# Designing a minibinder for a Deinococcus DUF7079 protein

The target is a DUF7079 domain-containing protein from Deinococcus.

Target sequence: MALVLPPPELARRRPVWAALSALFLDSELGEADYLHIARVLHGSGYAPDEWRIILRTEVAPVVGGNLWSVAGEWAGFDGVWLETRVLGRAPRATLEGRWALRRIAPDLDRLEQVYREEHARS

Starting binder sequence: MQRFKTKQSIIDVDFNDDDTVTVKITKNGKLYTVIVELDPEEPTQLPGDPNQEFKAKKADDGTYDLEIYHRMDPEAPWMHAVLKITR

This is the structural model for those sequences.
Amino acid sequence: MALVLPPPELARRRPVWAALSALFLDSELGEADYLHIARVLHGSGYAPDEWRIILRTEVAPVVGGNLWSVAGEWAGFDGVWLETRVLGRAPRATLEGRWALRRIAPDLDRLEQVYREEHARS
Amino acid sequence: MQRFKTKQSIIDVDFNDDDTVTVKITKNGKLYTVIVELDPEEPTQLPGDPNQEFKAKKADDGTYDLEIYHRMDPEAPWMHAVLKITR
Repeated sequence: MALVLPPPELARRRPVWAALSALFLDSELGEADYLHIARVLHGSGYAPDEWRIILRTEVAPVVGGNLWSVAGEWAGFDGVWLETRVLGRAPRATLEGRWALRRIAPDLDRLEQVYREEHARS
Repeated sequence: MQRFKTKQSIIDVDFNDDDTVTVKITKNGKLYTVIVELDPEEPTQLPGDPNQEFKAKKADDGTYDLEIYHRMDPEAPWMHAVLKITR
């Protein structure tokens, strides 16, 4: 079963997938990275509940396994591959994605904090 | 020995006497070891992992670039990161 999005929604979702996927890279995120992600999320127009669902059901199941790859992806996931794999699945949480989200929970907490602070200023 | 740290890994690189480098990766409490040829024709696969390869190439400045190739699955494109290593 595949995720089906109308073209305007796909264009809106694509940057969100890329930004959220950074939480699963084998590189440390700095404040500039969290700010960048937060700005993408604000620019998308998705409410926090919406992009949290996107993270849990669309992104983490696809890229969460990178946390257990030997060297893994460090600089970023290939955008075409990421989109193809997200679109090729029905949105749902997976056990692997849940474990990955637990693993990066401190990073996600930091992102949420930066997101709230950035929204208050703009 | 040169040590590189990523978010979840420690990568140690040692030049050997036989024109190879030993690459040791510590991640999630496990140690992975691979011997990589300098200036090879083909990348070196991590034993038991077809989605992980290494290549050490001499750079124009006389140092070496350790290219660490990874793909998320067999149909994904190979992506790589580069560590500058010196003898």

All structures and binding outcomes here are predicted by computation, and none is measured.

## The loops facing the target's D26 and W81

Round 1. With the starting binder as the reference, what does R to W at position 71 do?

Result: Predicted affinity decreases sharply, and the variant has no reliable placement on the target. The binder's R71 only grazes the target's E73, so its contacts do not explain the drop.

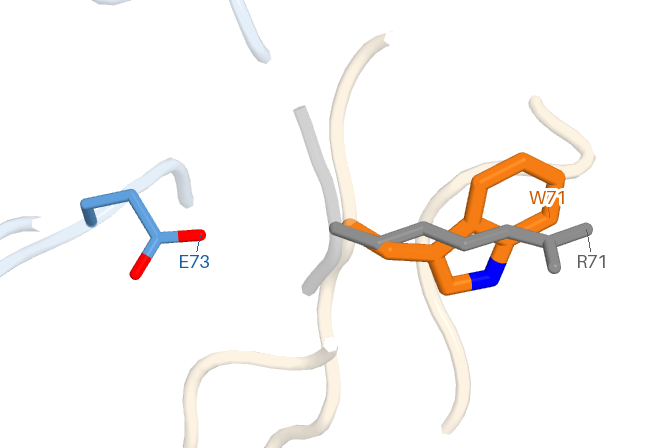
R to W at binder position 71, overlaid on the earlier pose near the target's E73, with the old side chain gray, the new one orange and the target blue. In every panel, a dashed line is a polar contact in that particular model; some don't hold up in repeat predictions, and the text doesn't count them.

Round 2. How does T to S at position 6 fare?

Result: Predicted affinity increases, and this becomes the reference. Like threonine, serine in this binder loop hydrogen-bonds to the target's D26 and rests against D26 and W74. The contacts do not show why dropping a methyl group helps.

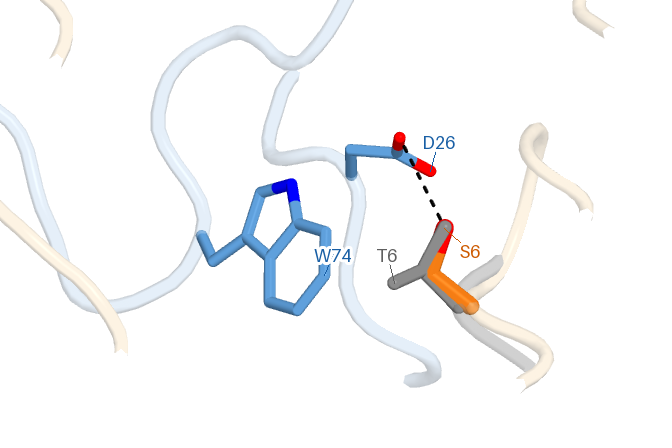
T to S at binder position 6, beside the target's D26 and W74.

Round 3. What follows from Q to R at position 8 with E to D at position 75?

Result: Predicted affinity holds about level, so the reference stays. The binder's R8 gains salt bridges to the target's D26 and D107 but sits near the like-charged R103. The binder's shorter D75 loses the salt bridge to the target's R85, and S6 lets go of the target's D26. Gains and losses may cancel.

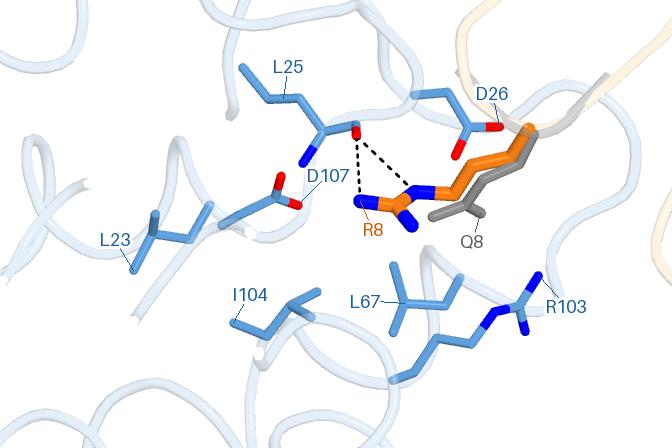
Q to R at binder position 8, among target residues including D26, R103 and D107.

Round 4. What about D to W at position 73 with A to I at position 81?

Result: Predicted affinity decreases steeply, with no dependable model of the complex. In the reference, the binder's D73 hydrogen-bonds to the target's W81 and pairs with R85, while its A81 lies against the target's W74. Lost charge or added bulk could be responsible.

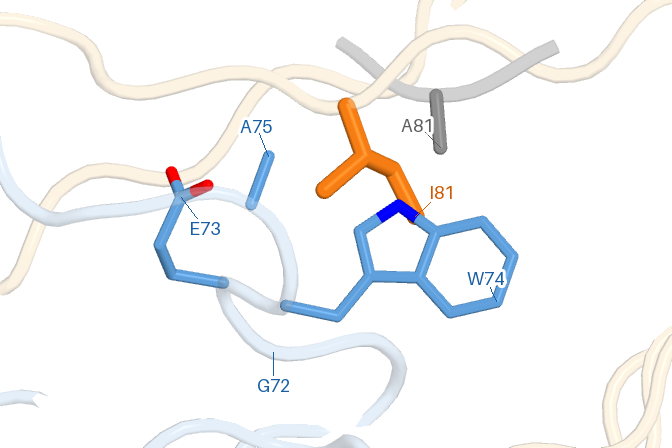
A to I at binder position 81, near the target's G72 to A75.

Round 5. How does the binder respond to S to Y at position 6?

Result: There is a large decrease in predicted affinity. Tyrosine still touches the target's D26 and W74 but loses the hydrogen bond to D26. The site seems to suit a small hydroxyl side chain.

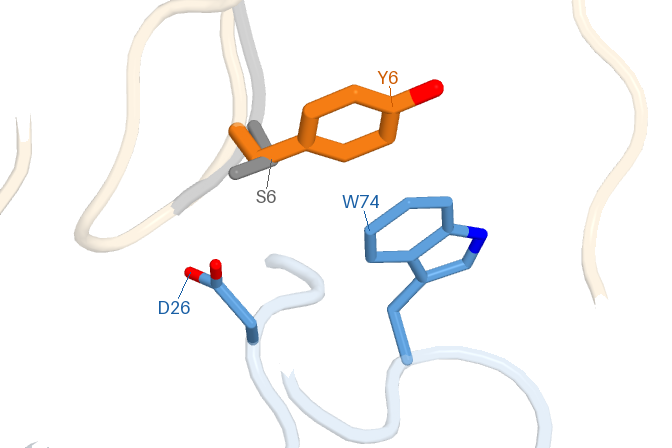
S to Y at binder position 6, beside the target's D26 and W74.

Round 6. What comes of Q to E at position 8 with E to W at position 75?

Result: Predicted affinity decreases greatly, and the binding arrangement is uncertain. The binder's Q8 lies against the target's D26, which might repel glutamate. Tryptophan at 75 cannot keep the salt bridge to the target's R85. Either edit could be at fault.

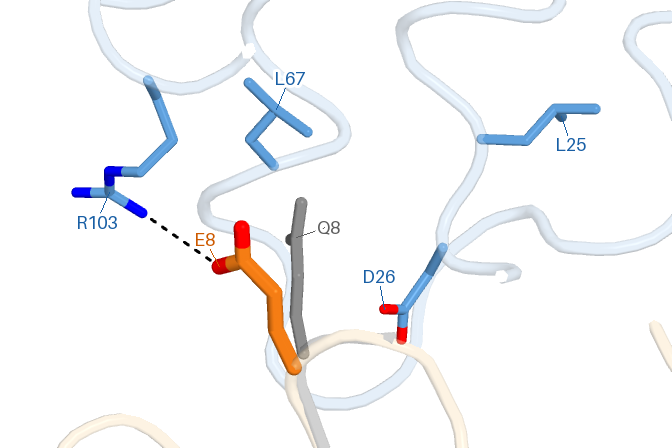
Q to E at binder position 8, near the target's D26, L67 and R103.

Round 7. And Q to N at position 8 with A to N at position 76?

Result: The pair brings a steep decrease in predicted affinity and no trustworthy complex. One edit shortens the side chain beside the target's D26, and the other puts a polar group where alanine meets the target's W81. Their effects cannot be separated.

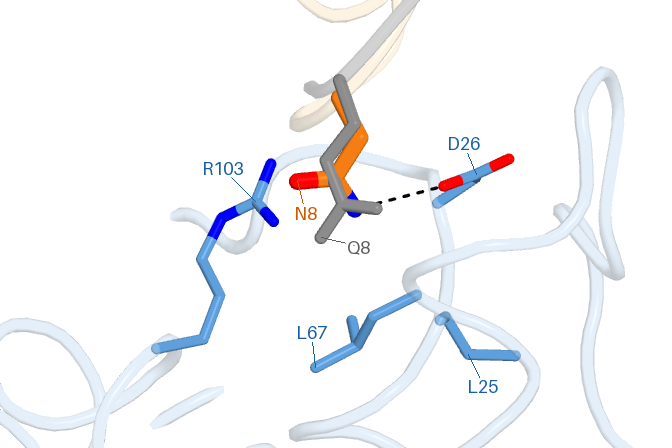
Q to N at binder position 8, near the target's D26, L67 and R103.

Round 8. What happens with Q to Y at position 8?

Result: Predicted affinity increases, giving a new reference that carries S6 and Y8. The backbone hydrogen bond to the target's D26 remains, and tyrosine also reaches L67 and R103. Its broad ring probably helps by covering more surface without adding charge.

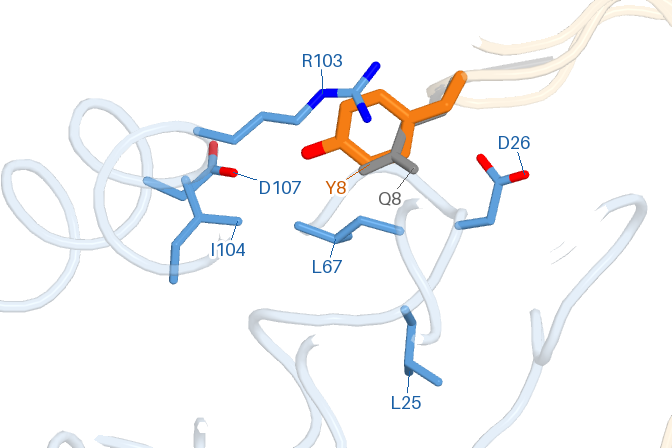
Q to Y at binder position 8, among target residues including D26, L67 and R103.

## Around the target's N66 to W74 stretch

Round 9. What is the effect of H to A at position 70?

Result: Predicted affinity decreases sharply. From its strand, the binder's H70 nestles against the target's S69, G72 and E73 and hydrogen-bonds to E73. Alanine only skims this loop, which suggests that histidine's shape and polarity matter.

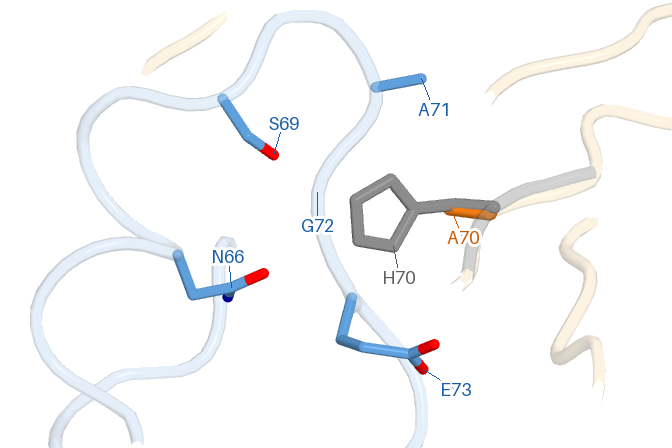
H to A at binder position 70, facing the target's S69, G72 and E73.

Round 10. Where do Y to S at position 8 and N to Y at position 28 lead?

Result: Predicted affinity decreases. The binder's S8 adds a hydrogen bond to the target's D26 but gives up contact with L67 and R103. The binder's Y28 leans on the target's R103, where asparagine makes a hydrogen bond. Both losses may contribute.

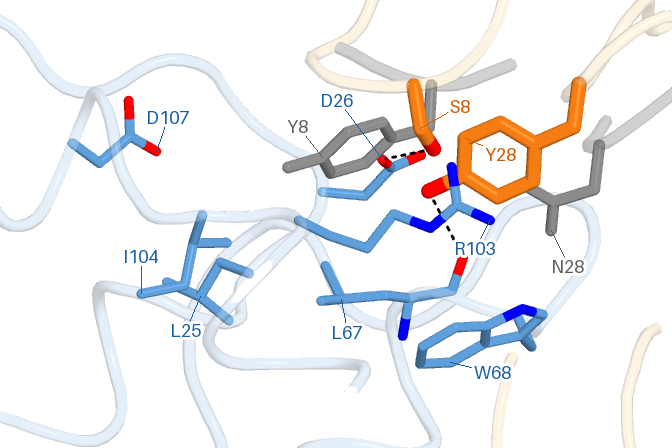
Y to S at binder position 8 and N to Y at position 28, near the target's D26, L67 and R103.

Round 11. How do K to A at position 27 and H to R at position 70 perform?

Result: Together they cause a large decrease in predicted affinity. Alanine loses the binder lysine's salt bridge to the target's D26 and its hydrogen bonds to the backbone of N66 and S69. Arginine touches the target's S69 but lacks histidine's bond to E73. Neither loss is isolated here.

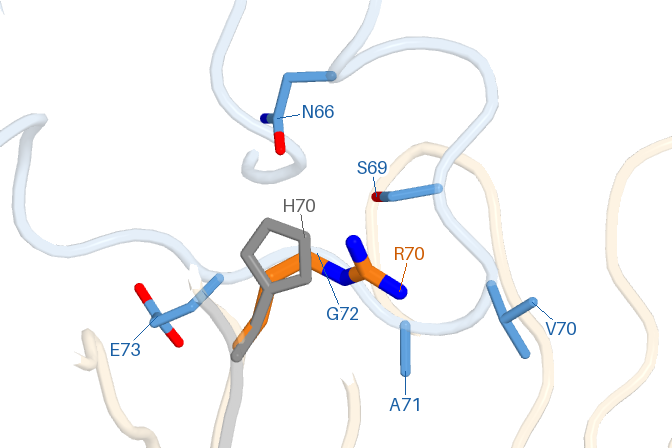
H to R at binder position 70, along the target's S69 to E73 loop.

Round 12. What about M to Q at position 72 with E to D at position 75?

Result: Predicted affinity decreases substantially. The binder's M72 fits among the target's N66, E73, F77 and W81. Glutamine hydrogen-bonds to N66 and still meets both rings, but may be too polar for them. The binder's D75 hardly reaches the target's R85. Its presence in the neutral round 3 casts suspicion on Q72 without proving the case.

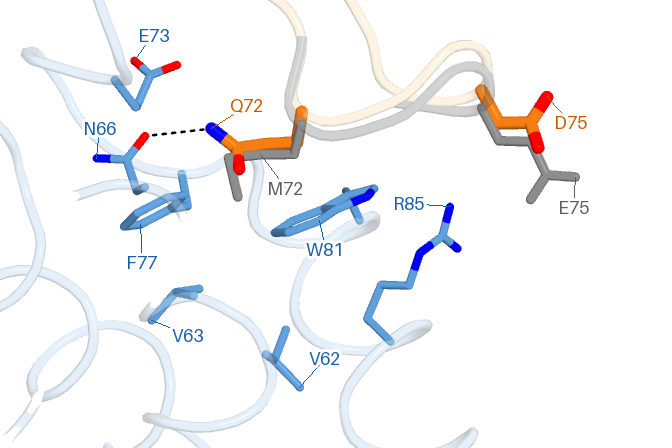
M to Q at binder position 72 and E to D at position 75, near the target's F77, W81 and R85.

Round 13. What does I to Y at position 11 do?

Result: Predicted affinity is essentially unchanged, and the edit is not kept. Both side chains lie against the target's W74, and tyrosine adds a hydrogen bond to it. An extra bond need not bring a net gain.

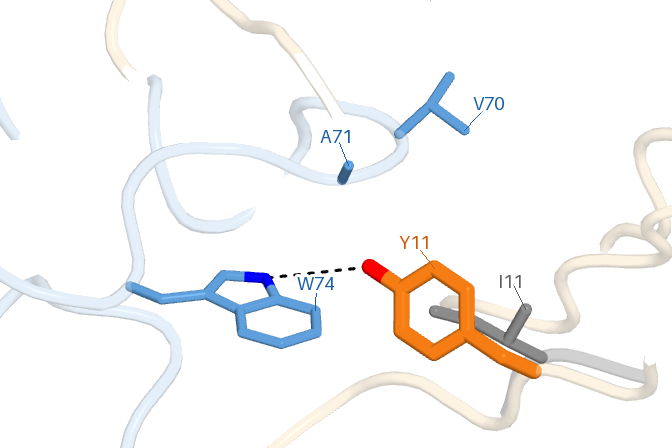
I to Y at binder position 11, near the target's V70, A71 and W74.

Round 14. How does L to P at position 83 turn out?

Result: Predicted affinity decreases steeply, although proline makes firmer contact with the target's W74 than leucine does. The cause may lie within the binder, since proline lacks the backbone NH used in strand pairing.

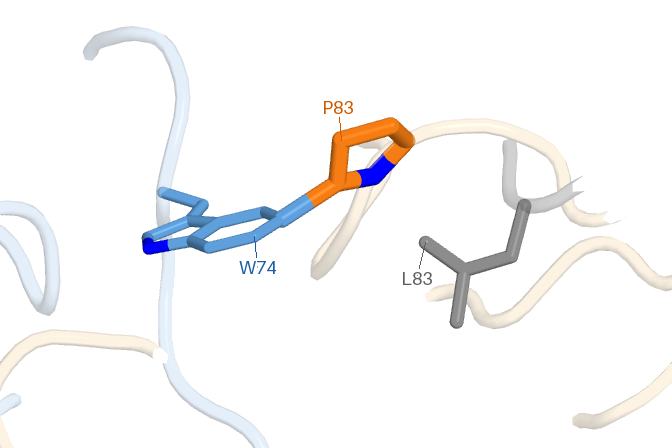
L to P at binder position 83 beside the target's W74, with the old binder overlaid on the new pose.

## From the target's D26 and R103 to its A71 loop

Round 15. What follows from S to D at position 6 with K to Y at position 27?

Result: Predicted affinity decreases heavily, and the binder finds no convincing placement. In the reference, both positions engage the target's D26. Aspartate could repel it, while tyrosine cannot supply lysine's charge and may fit poorly beside the target's backbone.

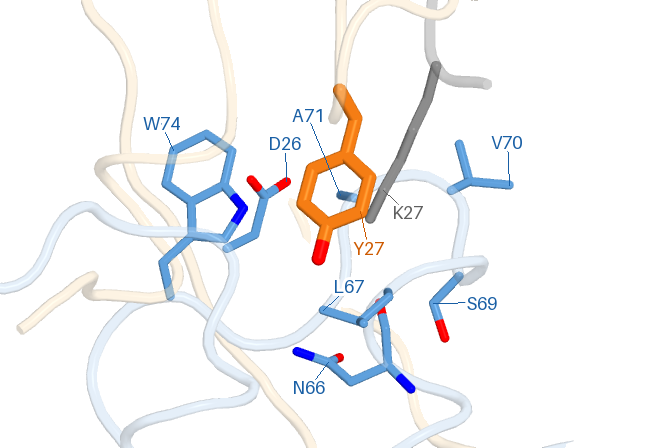
K to Y at binder position 27, overlaid on the earlier pose near the target's D26, N66 and S69.

Round 16. What comes of N to D at position 28 with A to K at position 81?

Result: Predicted affinity increases greatly, and both edits join the reference. The binder's D28 forms a salt bridge with the target's R103, replacing hydrogen bonds to R103 and the L67 backbone. The binder's K81 keeps contact with the target's W74 and adds a hydrogen bond to the G72 backbone. Meanwhile, the binder's K27 loses its salt bridge to the target's D26 and bonds to the L67 backbone. Either edit, or both, could drive the gain.

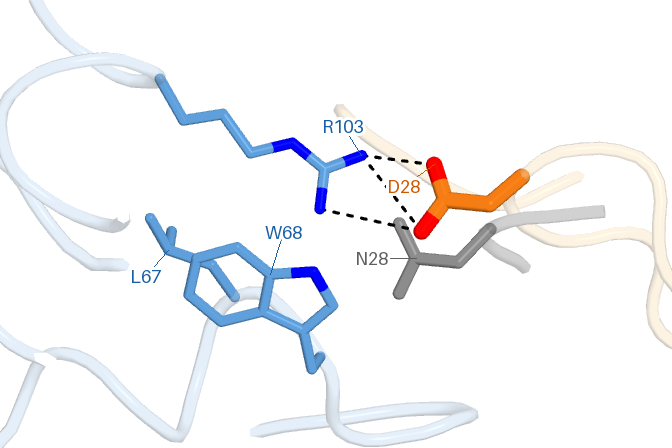
N to D at binder position 28, near the target's L67, W68 and R103.

Round 17. How do K to G at position 7 and M to Q at position 79 fare?

Result: Predicted affinity decreases. Glycine gives up the binder lysine's salt bridge to the target's D107 and its contact with S27 and E28, and the neighboring S6 and Y8 lose contacts too. The binder's Q79 gains hydrogen bonds along the target's E73 to G76, but these apparently do not compensate.

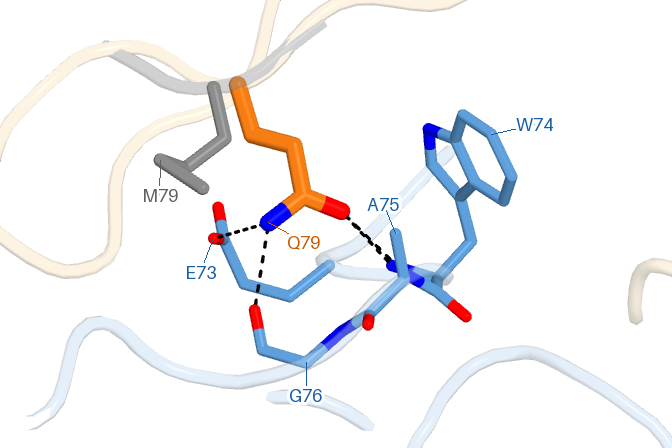
M to Q at binder position 79, along the target's E73 to G76.

Round 18. What happens with Q to M at position 52?

Result: Predicted affinity decreases sharply, leaving the complex poorly defined. The binder's Q52 hydrogen-bonds from its strand to the backbone of the target's A71. Methionine is similar in size but has no amide, so that bond is probably important.

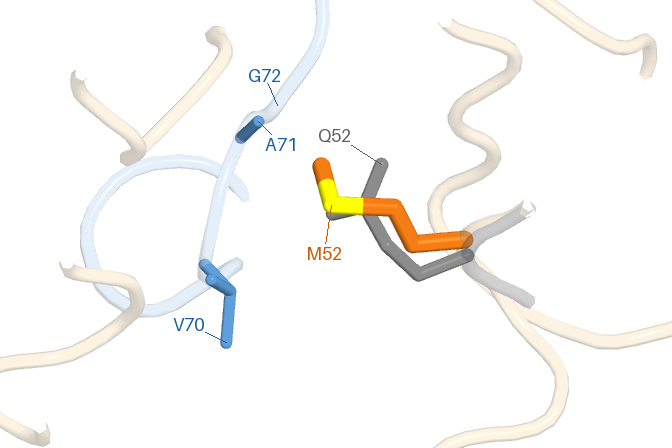
Q to M at binder position 52, overlaid on the earlier pose near the target's V70, A71 and G72.

## What this target wants from a binder

The best design comes from round 16 and carries S6, Y8, D28 and K81. Its interface is confidently modelled, and its predicted affinity is far above that of the start.

Final binder sequence: MQRFKSKYSIIDVDFNDDDTVTVKITKDGKLYTVIVELDPEEPTQLPGDPNQEFKAKKADDGTYDLEIYHRMDPEAPWMHKVLKITR

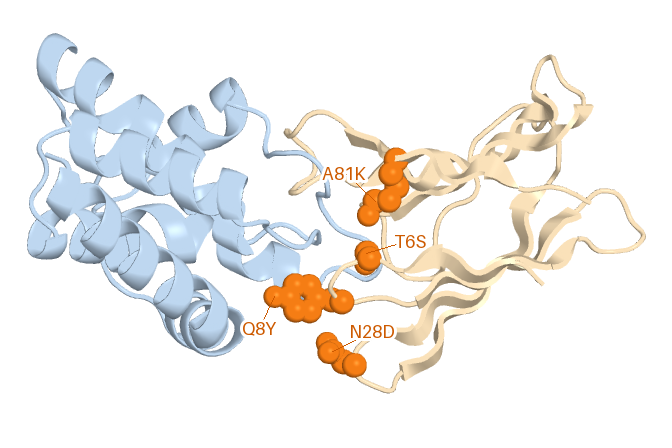
The final complex, with the target pale blue, the binder pale orange and the side chains that differ from the start as orange spheres.

Around the target's D26, the predictions favor a small hydroxyl side chain at binder position 6 and tyrosine at 8, which also covers the target's L67 and R103. The retained binder K7 pairs with the target's D107.

Along the target's L67 to W74, they favor hydrogen-bonding side chains, notably the binder's H70 and Q52 and probably K27. The binder's I25, Y32 and L46 surround the target's V70, though they are untested. The largest predicted gain comes from an acid at binder position 28, facing the target's R103, combined with lysine at 81, reaching the target's G72 backbone.

Near the target's F77, W81 and R85, the predictions tentatively favor keeping the binder's nonpolar M72 and A76 and acidic D73 and E75, all edited only in pairs.

They argue against a large ring at binder position 6 or 71, proline in the strand at 83, and nonpolar replacements for H70 or Q52.